The target was a PEGA domain-containing protein from Halomonas aquamarina, possibly a single domain of it.

Target sequence: MSMSTKHFLFYDADGRITAQFSAPSARYARRQGQRYALASGHESAATHYVDVATRQVRAKRTLDIDQHVEGMTITLDGIPAGVTVATNGQQAVTDGTPLVVTYDLPGTYEIRLSGHIEYLDRVEEVTVDDA

Starting minibinder sequence: RARDQGRLLAAAARLIEREFGSDRVRYRPESPDRVRMTVTLPGGRREDFVIKFPTQEVSEAFLAFLRNAGIPALRQ

Folding the sequences together gives this model.
């Protein structure tokens, strides 16, 4: 019984990984007609993407966010455009300018940042209070 | 969309089935986002293909598309 296995990533036109695929040889990936890249087997859509110009698998980077809290308002700077932000039941997509969130009640909230091809998802925790 | 991703991956699985014959291919869900496809080769030897989906929703769409298109049923 053969234990030989090769690993591939299918990806879309923007480089987002759409599936991980393991098969006995590369010909099965080629016959699918989808974009694919050779992989080591540990990569996932959550942690990696494909650089479409070079067809190379790349690790996602960590967002570098500057956070400022003043009263009931938090400002997050350094978020690239195209990140989905979810907090307190609301959702928006960033445009590359500082993200400003004002909460209506004191408390601790999560700000979830997700969906960018090149950056890891991230959860920020913020505590706001009446000032 | 999960439906579109599931459809494309199901079409890919059908190309493998076409090579070997659908009576030689079995699918087994291993987890909410992972499906194993086992092919029995001439001579009785078995080869495994594994598809890991980005979400459970895509995996469910993949399996639903295979069932609706008349592809071989899931097996334990």
């Amino acid at each position: 019984m053969s234990m030989s296995t090769k690993h591939f990533l299918f990806y879309d036109a923007d480089g987002r990984i759409t599936a991980q695929f393991s098969a006995p040889s590369a010909r099965y990936a080629r016959r699918q007609g989808q974009r694919y890249a050779l992989a080591s087997g540990h990569e996932s859509a959550a942690t990696h993407y494909v650089d479409v110009a070079t067809r190379q698998v790349r690790a996602k980077r960590t967002l570098d966010i500057d956070q400022h809290v003043e009263g009931m308002t938090i400002t997050l700077d350094g978020i690239p455009a195209g990140v989905t932000v979810a907090t307190n039941g609301q959702q928006a997509v960033t445009d590359g300018t500082p993200l400003v969130v004002t909460y209506d009640l004191p408390g601790t909230y999560e700000i979830r940042l997700s969906g960018h091809i090149e950056y890891l998802d991230r959860v920020e925790e913020v505590t706001v209070d009446d000032a | 969309r999960a439906r579109d991703q599931g459809r494309l991956l199901a079409a890919a699985a059908r190309l493998i089935e076409r090579e070997f014959g659908s009576d030689r291919v079995r699918y087994r869900p291993e987890s909410p986002d992972r499906v194993r496809m086992t092919v029995t080769l001439p001579g009785g030897r078995r080869e495994d293909f594994v598809i890991k989906f980005p979400t459970q929703e895509v995996s469910e769409a993949f399996l639903a598309f295979l069932r609706n298109a008349g592809i071989p049923a899931l097996r334990q």

Nothing was measured experimentally; all structures and outcomes described here are computed predictions.

Trial 1 introduced L15R/E47I/K52R. On the binder's first helix, Leu15 grazed target Arg31 and Gln32. On its third strand, Glu47 rested against target Pro24, and Lys52 lay against target Gln20, their backbones hydrogen bonded. With these changes, predicted affinity for the target increased. The new residues kept the same partners, so the contacts did not explain the gain. This variant became the working design.

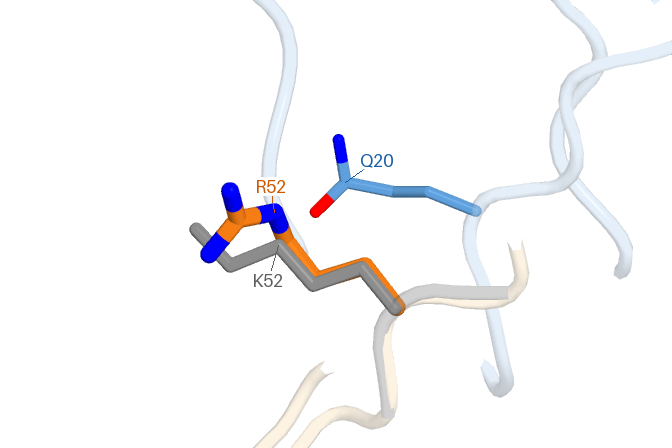
K52R beside target Gln20, with the old side chain in gray, the new one in orange and the target in blue. Dashes in these pictures mark polar contacts in a single prediction; the text goes by what most predictions agree on, which may be fewer bonds.

Trial 2 tested A12V/V50E/R52Y. Helix residue Ala12 touched target Gln32 and hydrogen bonded to it through its backbone, while strand residues Val50 and Arg52 paired with the backbone of target Ser22 and Gln20. Predicted affinity for the variant went down, and it was dropped. The strand pairing survived, but Val12 met target Phe10 and Phe21 instead of Gln32. Binder Arg15 gained a hydrogen bond to the backbone of target Arg30, and binder Glu19 lost its salt bridge to target Arg31, suggesting that the helix had shifted.

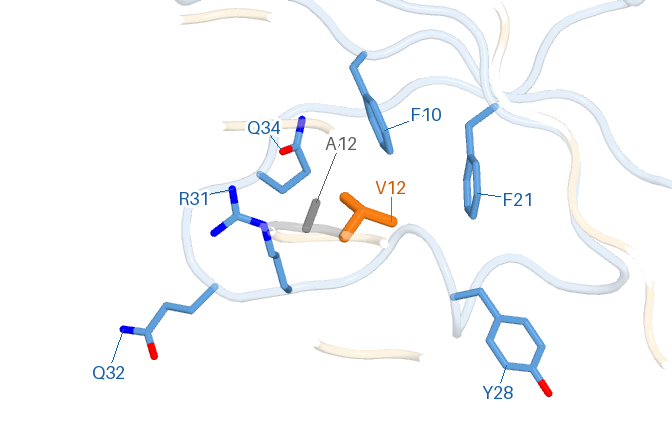
A12V among target Phe10, Phe21, Tyr28, Arg31, Gln32 and Gln34.

Trial 3 combined Q5H/E19D/I51L. On the helix, Gln5 brushed target Thr18 and Glu19 formed salt bridges with target Arg27 and Arg31; on the strand, Ile51 packed against target Phe21. Here the changes lowered modelled binding and were not kept. His5 contacted Thr18 and hydrogen bonded to its backbone, and Leu51 stayed on Phe21, but Asp19 reached only Arg31. The shorter acid may have contributed, although no change was isolated.

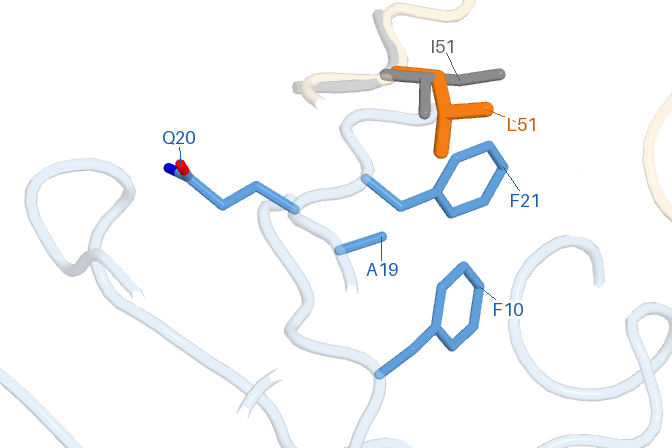
I51L with target Phe10, Ala19, Gln20 and Phe21.

Trial 4 made E19A/I47N/R52H, replacing the binder residues that met target Arg27 and Arg31, Pro24, and Gln20, respectively. The computed verdict was a severely impaired binder, and the working design stood. The variant could not be placed reliably on the target, leaving its contacts unknown. Loss of the acid facing the arginines was one plausible cause.

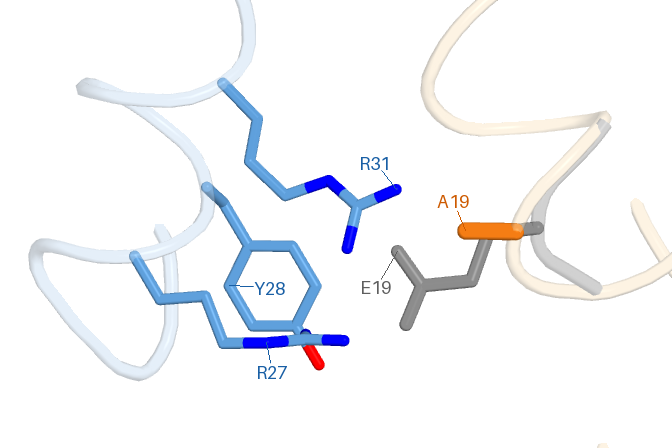
E19A laid onto the earlier design's pose, with target Arg27, Tyr28 and Arg31.

Trial 5 applied E19V alone to the helix glutamate that paired with target Arg27 and Arg31. If this change were made, the prediction indicated, binding would be heavily compromised. No dependable complex emerged, and the change was discarded. Valine is uncharged and also favors helices less than glutamate does. Together with the milder loss in the aspartate variant and the large loss in the alanine variant, this suggested a need for negative charge here.

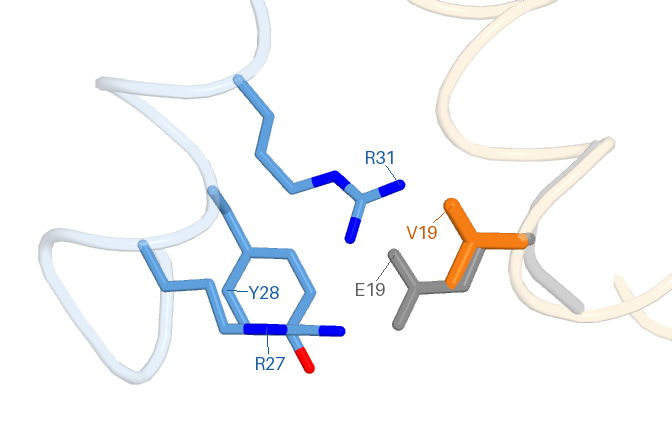
E19V superimposed on the earlier design's pose, near target Arg27, Tyr28 and Arg31.

Trial 6 introduced I16L at a helix position that contacted target Phe21 and Gln32 in the working design. With this change, affinity for the target was expected to increase. Leu16 lay against target Tyr28, Arg31 and Gln32, while binder Ala12 gained contact with target Gln34 and gave up its backbone hydrogen bond to Gln32. Leucine branches farther from the backbone than isoleucine, which probably suited both the binder's helix and its fit against the target's helix. The change was carried forward.

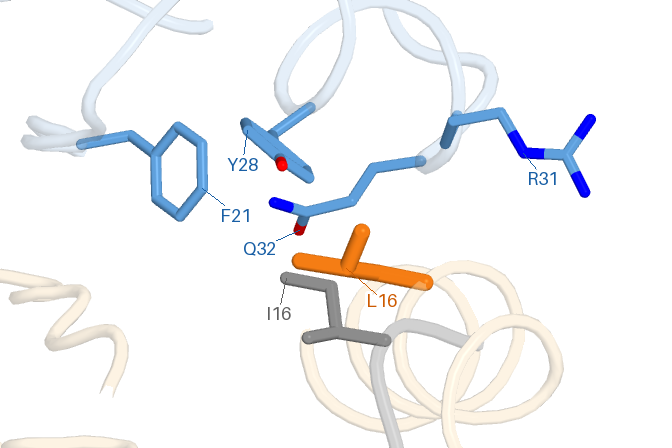
I16L with target Phe21, Tyr28, Arg31 and Gln32.

Trial 7 tested I47V/P54V. Binder Ile47 sat on target Pro24, and Pro54, in the loop after the third strand, sat on target Thr18. Predicted affinity for the variant fell sharply, and it was set aside. With no reliable placement, contacts could not explain the fall. Replacing proline may have loosened the loop, but the shorter side chain at position 47 could also have mattered.

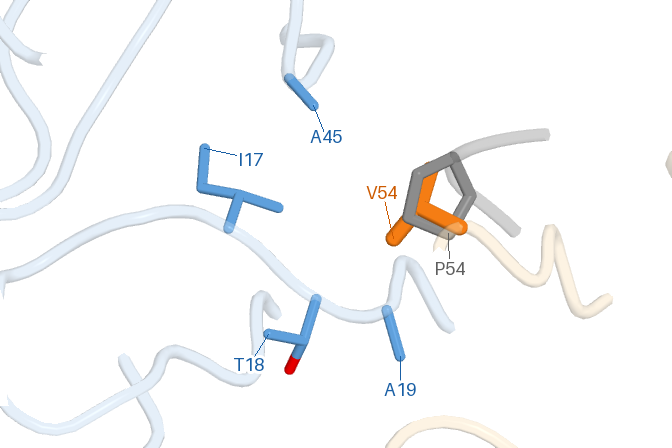
P54V near target Ile17, Thr18, Ala19 and Ala45.

Trial 8 combined L16H/E19K/I51R. Binder Leu16 contacted target Tyr28, Arg31 and Gln32, Glu19 paired with target Arg27 and Arg31, and Ile51 touched target Phe21. Here the changes greatly lowered predicted binding and were rejected. The bound arrangement was uncertain. Lysine would probably be repelled by the arginines, and the other changes put polar groups where hydrophobic side chains had packed, so any of them could have contributed.

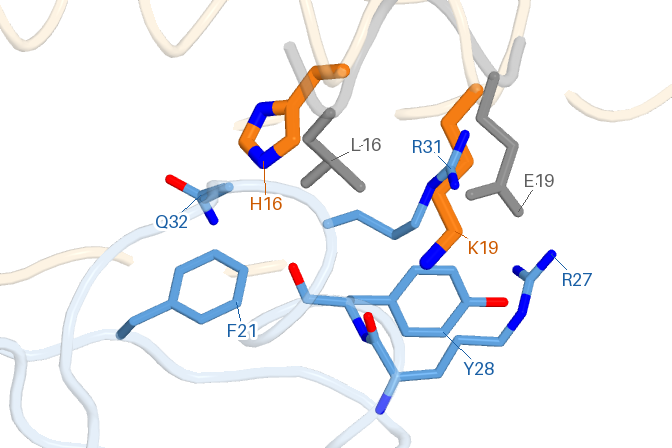
L16H/E19K laid onto the earlier design's pose, with target Phe21, Arg27, Tyr28, Arg31 and Gln32.

Trial 9 made F49L in the third strand, where the phenylalanine lay among target Phe21, Ala23, Pro24 and Tyr28. The predicted verdict was a roughly equivalent binder, and the working design kept Phe49. Leu49 held these contacts except Pro24, and binder Ile47 additionally reached Tyr28. An aromatic ring therefore seemed dispensable if a suitable hydrophobic side chain covered the patch.

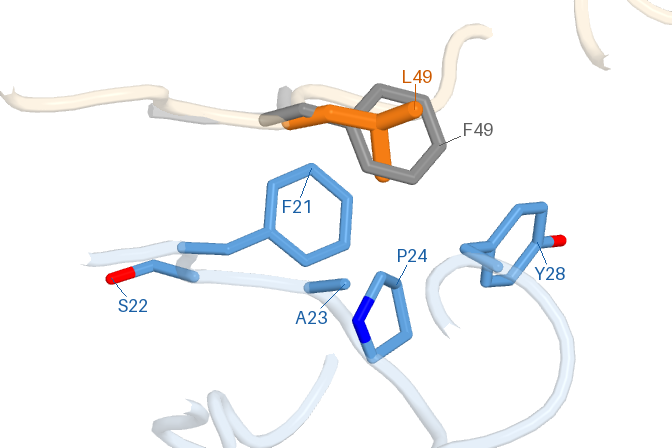
F49L with target Phe21, Ser22, Ala23, Pro24 and Tyr28.

Trial 10 introduced A12H/V50Y/R52Y. Binder Ala12 nestled against target Gln32 and Gln34, and Val50 and Arg52 made the backbone pairing with target Ser22 and Gln20. Were these changes made, binding would be expected to suffer badly, and none was retained. No trustworthy complex was obtained. As in trial 2, a larger residue at position 12 may have crowded the interface, but both variants also altered position 50 and shared R52Y.

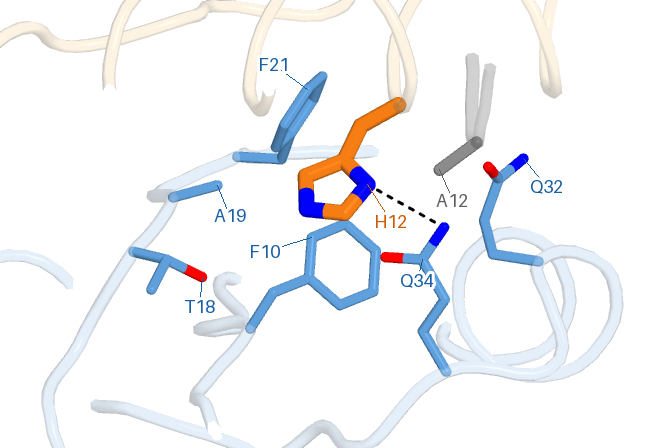
A12H among target Phe10, Thr18, Ala19, Phe21, Gln32 and Gln34.

Trial 11 tested R45L/F49R on the third strand. Arg45 had no consistent target contact, whereas Phe49 covered target Phe21, Ala23, Pro24 and Tyr28. With this pair, computed affinity decreased steeply, and the working design was unchanged. The variant found no well-defined position on the target. Putting a charge on a largely nonpolar patch was the likelier cause, although an effect of R45L could not be excluded.

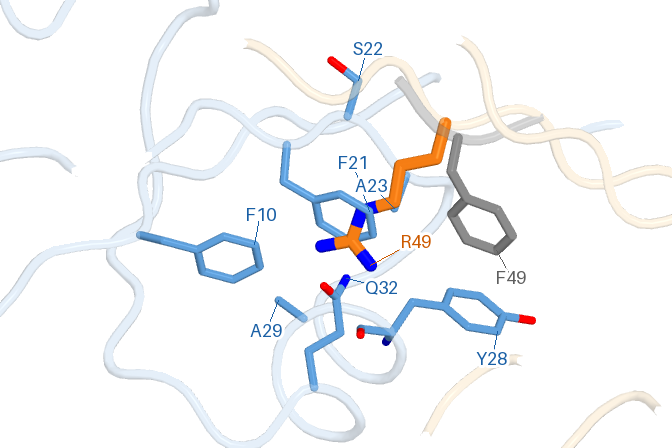
F49R superimposed on the earlier design's pose, with target Phe10, Phe21, Ser22, Ala23, Tyr28, Ala29 and Gln32.

Trial 12 made E19D/F49I, altering the acid that met target Arg27 and Arg31 and the ring on that same nonpolar patch. Predicted affinity for the variant declined, and it was not adopted. Asp19 lay against Arg31 and kept that salt bridge but not the one to Arg27, while Ile49 lost target Pro24. Since Leu49 had lost Pro24 without evident cost, the shorter acid or the different branching of isoleucine seemed a better explanation.

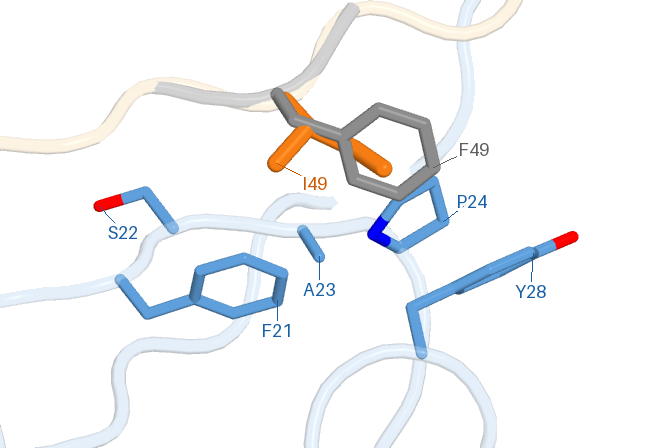
F49I with target Phe21, Ser22, Ala23, Pro24 and Tyr28.

Trial 13 combined L8K/I51Y. Helix residue Leu8 made no lasting contact with the target, and strand residue Ile51 packed against target Phe21. Here the changes raised predicted binding, and both entered the working design. Lys8 only grazed target Gln34, but Tyr51 kept Phe21 while also touching and hydrogen bonding to target Gln32. Binder Phe53 and Pro54 gained contacts with target Ala19 and Ala45, respectively, and binder Arg15 lost a hydrogen bond to the Gln32 backbone. Tyrosine's ring and hydroxyl plausibly suited a site with both an aromatic and an amide partner, though its effect was not separated from that of L8K.

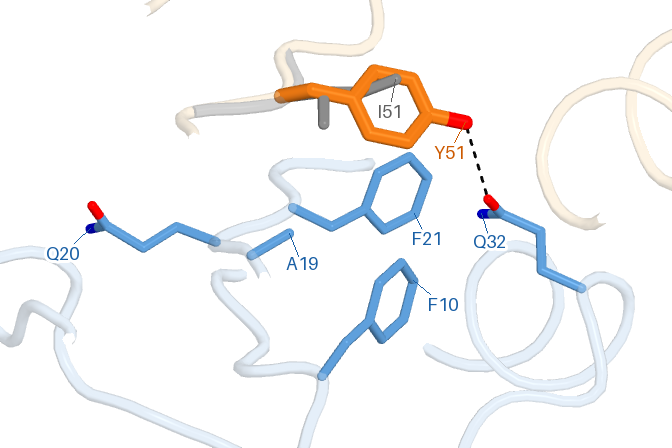
I51Y with target Phe10, Ala19, Gln20, Phe21 and Gln32.

Trial 14 introduced L16I/P32D/Y51I. Binder Leu16 lay against target Tyr28, Arg31 and Gln32, Tyr51 spanned target Phe21 and Gln32, and the binder's loop residue Pro32 had no regular target partner. The computed verdict was a much weaker binder, which was discarded. Ile16 and Ile51 each contacted only Phe21, and Asp32 found no partner. Binder Gln5, Ala12 and Phe53 lost their packing against target Thr18, Gln34 and Ala19, although Arg15 regained its bond to the Gln32 backbone. Undoing changes from earlier gains probably accounted for much of the loss.

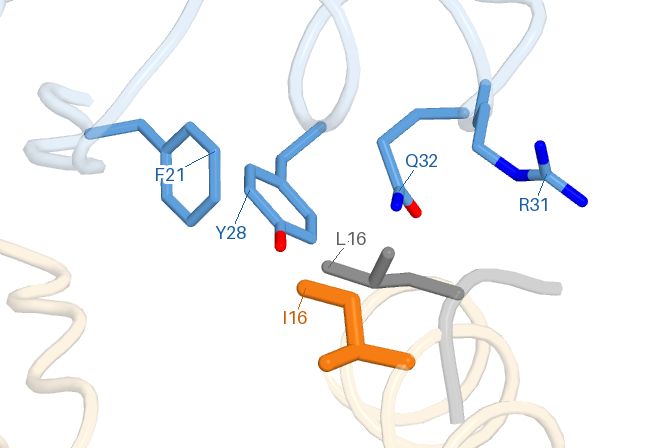
L16I with target Phe21, Tyr28, Arg31 and Gln32.

Trial 15 tested I47E, returning the strand residue on target Pro24 to its starting identity. If this change were made, binding was predicted to be essentially untouched, so Ile47 stayed. Glu47 made only glancing contact with Pro24, implying that close packing there mattered little. The gain in trial 1 may thus have come from L15R or K52R, although the surrounding design had since changed.

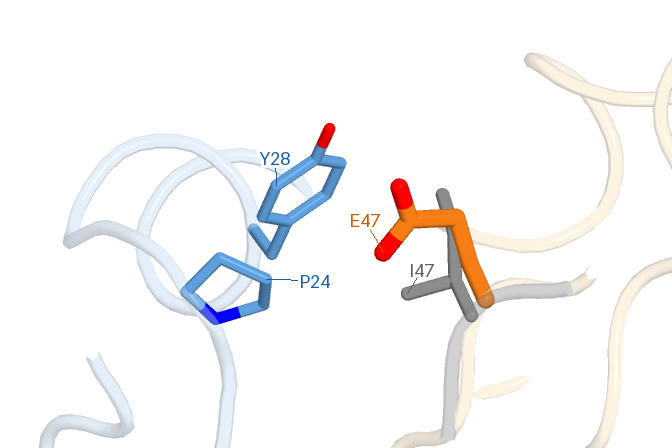
I47E beside target Pro24 and Tyr28.

Trial 16 made Q5R/Y51I. Binder Gln5 now rested on target Thr18 and hydrogen bonded to its backbone, while Tyr51 engaged target Phe21 and Gln32. With these changes, predicted affinity decreased markedly, and neither was kept. Arg5 merely brushed target Arg16, and Ile51 retained only Phe21. Binder Ala12, Leu16 and Phe53 lost contact with target Gln34, Gln32 and Ala19, respectively, while Arg15 again bonded to the Gln32 backbone. The resemblance to trial 14 supported a role for Tyr51 in seating the wider interface, though Y51I was never tested alone.

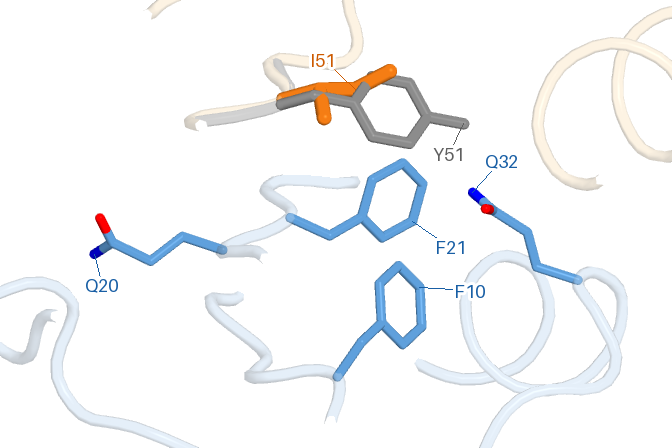
Y51I with target Phe10, Gln20, Phe21 and Gln32.

The best design was that of trial 13, carrying L8K/L15R/I16L/E47I/I51Y/K52R. It was predicted to bind far better than the starting design, with a confidently modelled interface.

Final sequence: RARDQGRKLAAAARRLEREFGSDRVRYRPESPDRVRMTVTLPGGRRIDFVYRFPTQEVSEAFLAFLRNAGIPALRQ

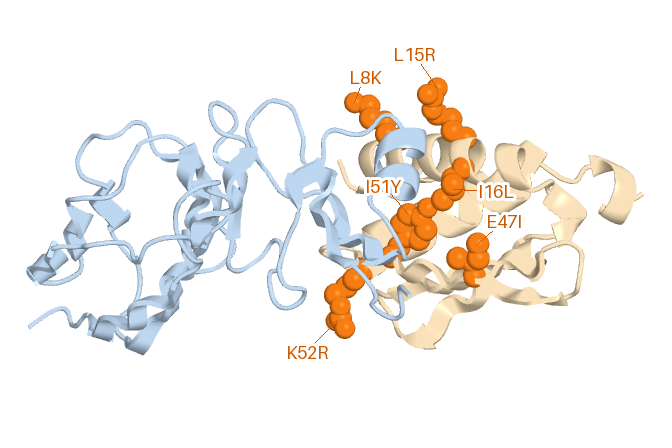
The whole final complex, with the target in pale blue, the binder in pale orange and side chains that differ from the start as orange spheres.

Overall, the predictions favored a binder that paired a strand with target Gln20 and Ser22, through the backbone of binder positions 52 and 50, and laid a helix against target Tyr28, Arg31 and Gln32. On the strand, they favored hydrophobic phenylalanine or leucine at 49 and tyrosine at 51 to span target Phe21 and Gln32, while position 47 accepted isoleucine or glutamate. On the helix, single changes supported leucine at 16 and glutamate at 19, whose salt bridge to target Arg31 persisted in the final design. Removing that acid was the clearest thing to avoid. Less certainly, because the changes came in groups, the predictions disfavored shortening it, enlarging Ala12, placing arginine at 49 or 51, and replacing Gln5, Val50, Arg52 or Pro54.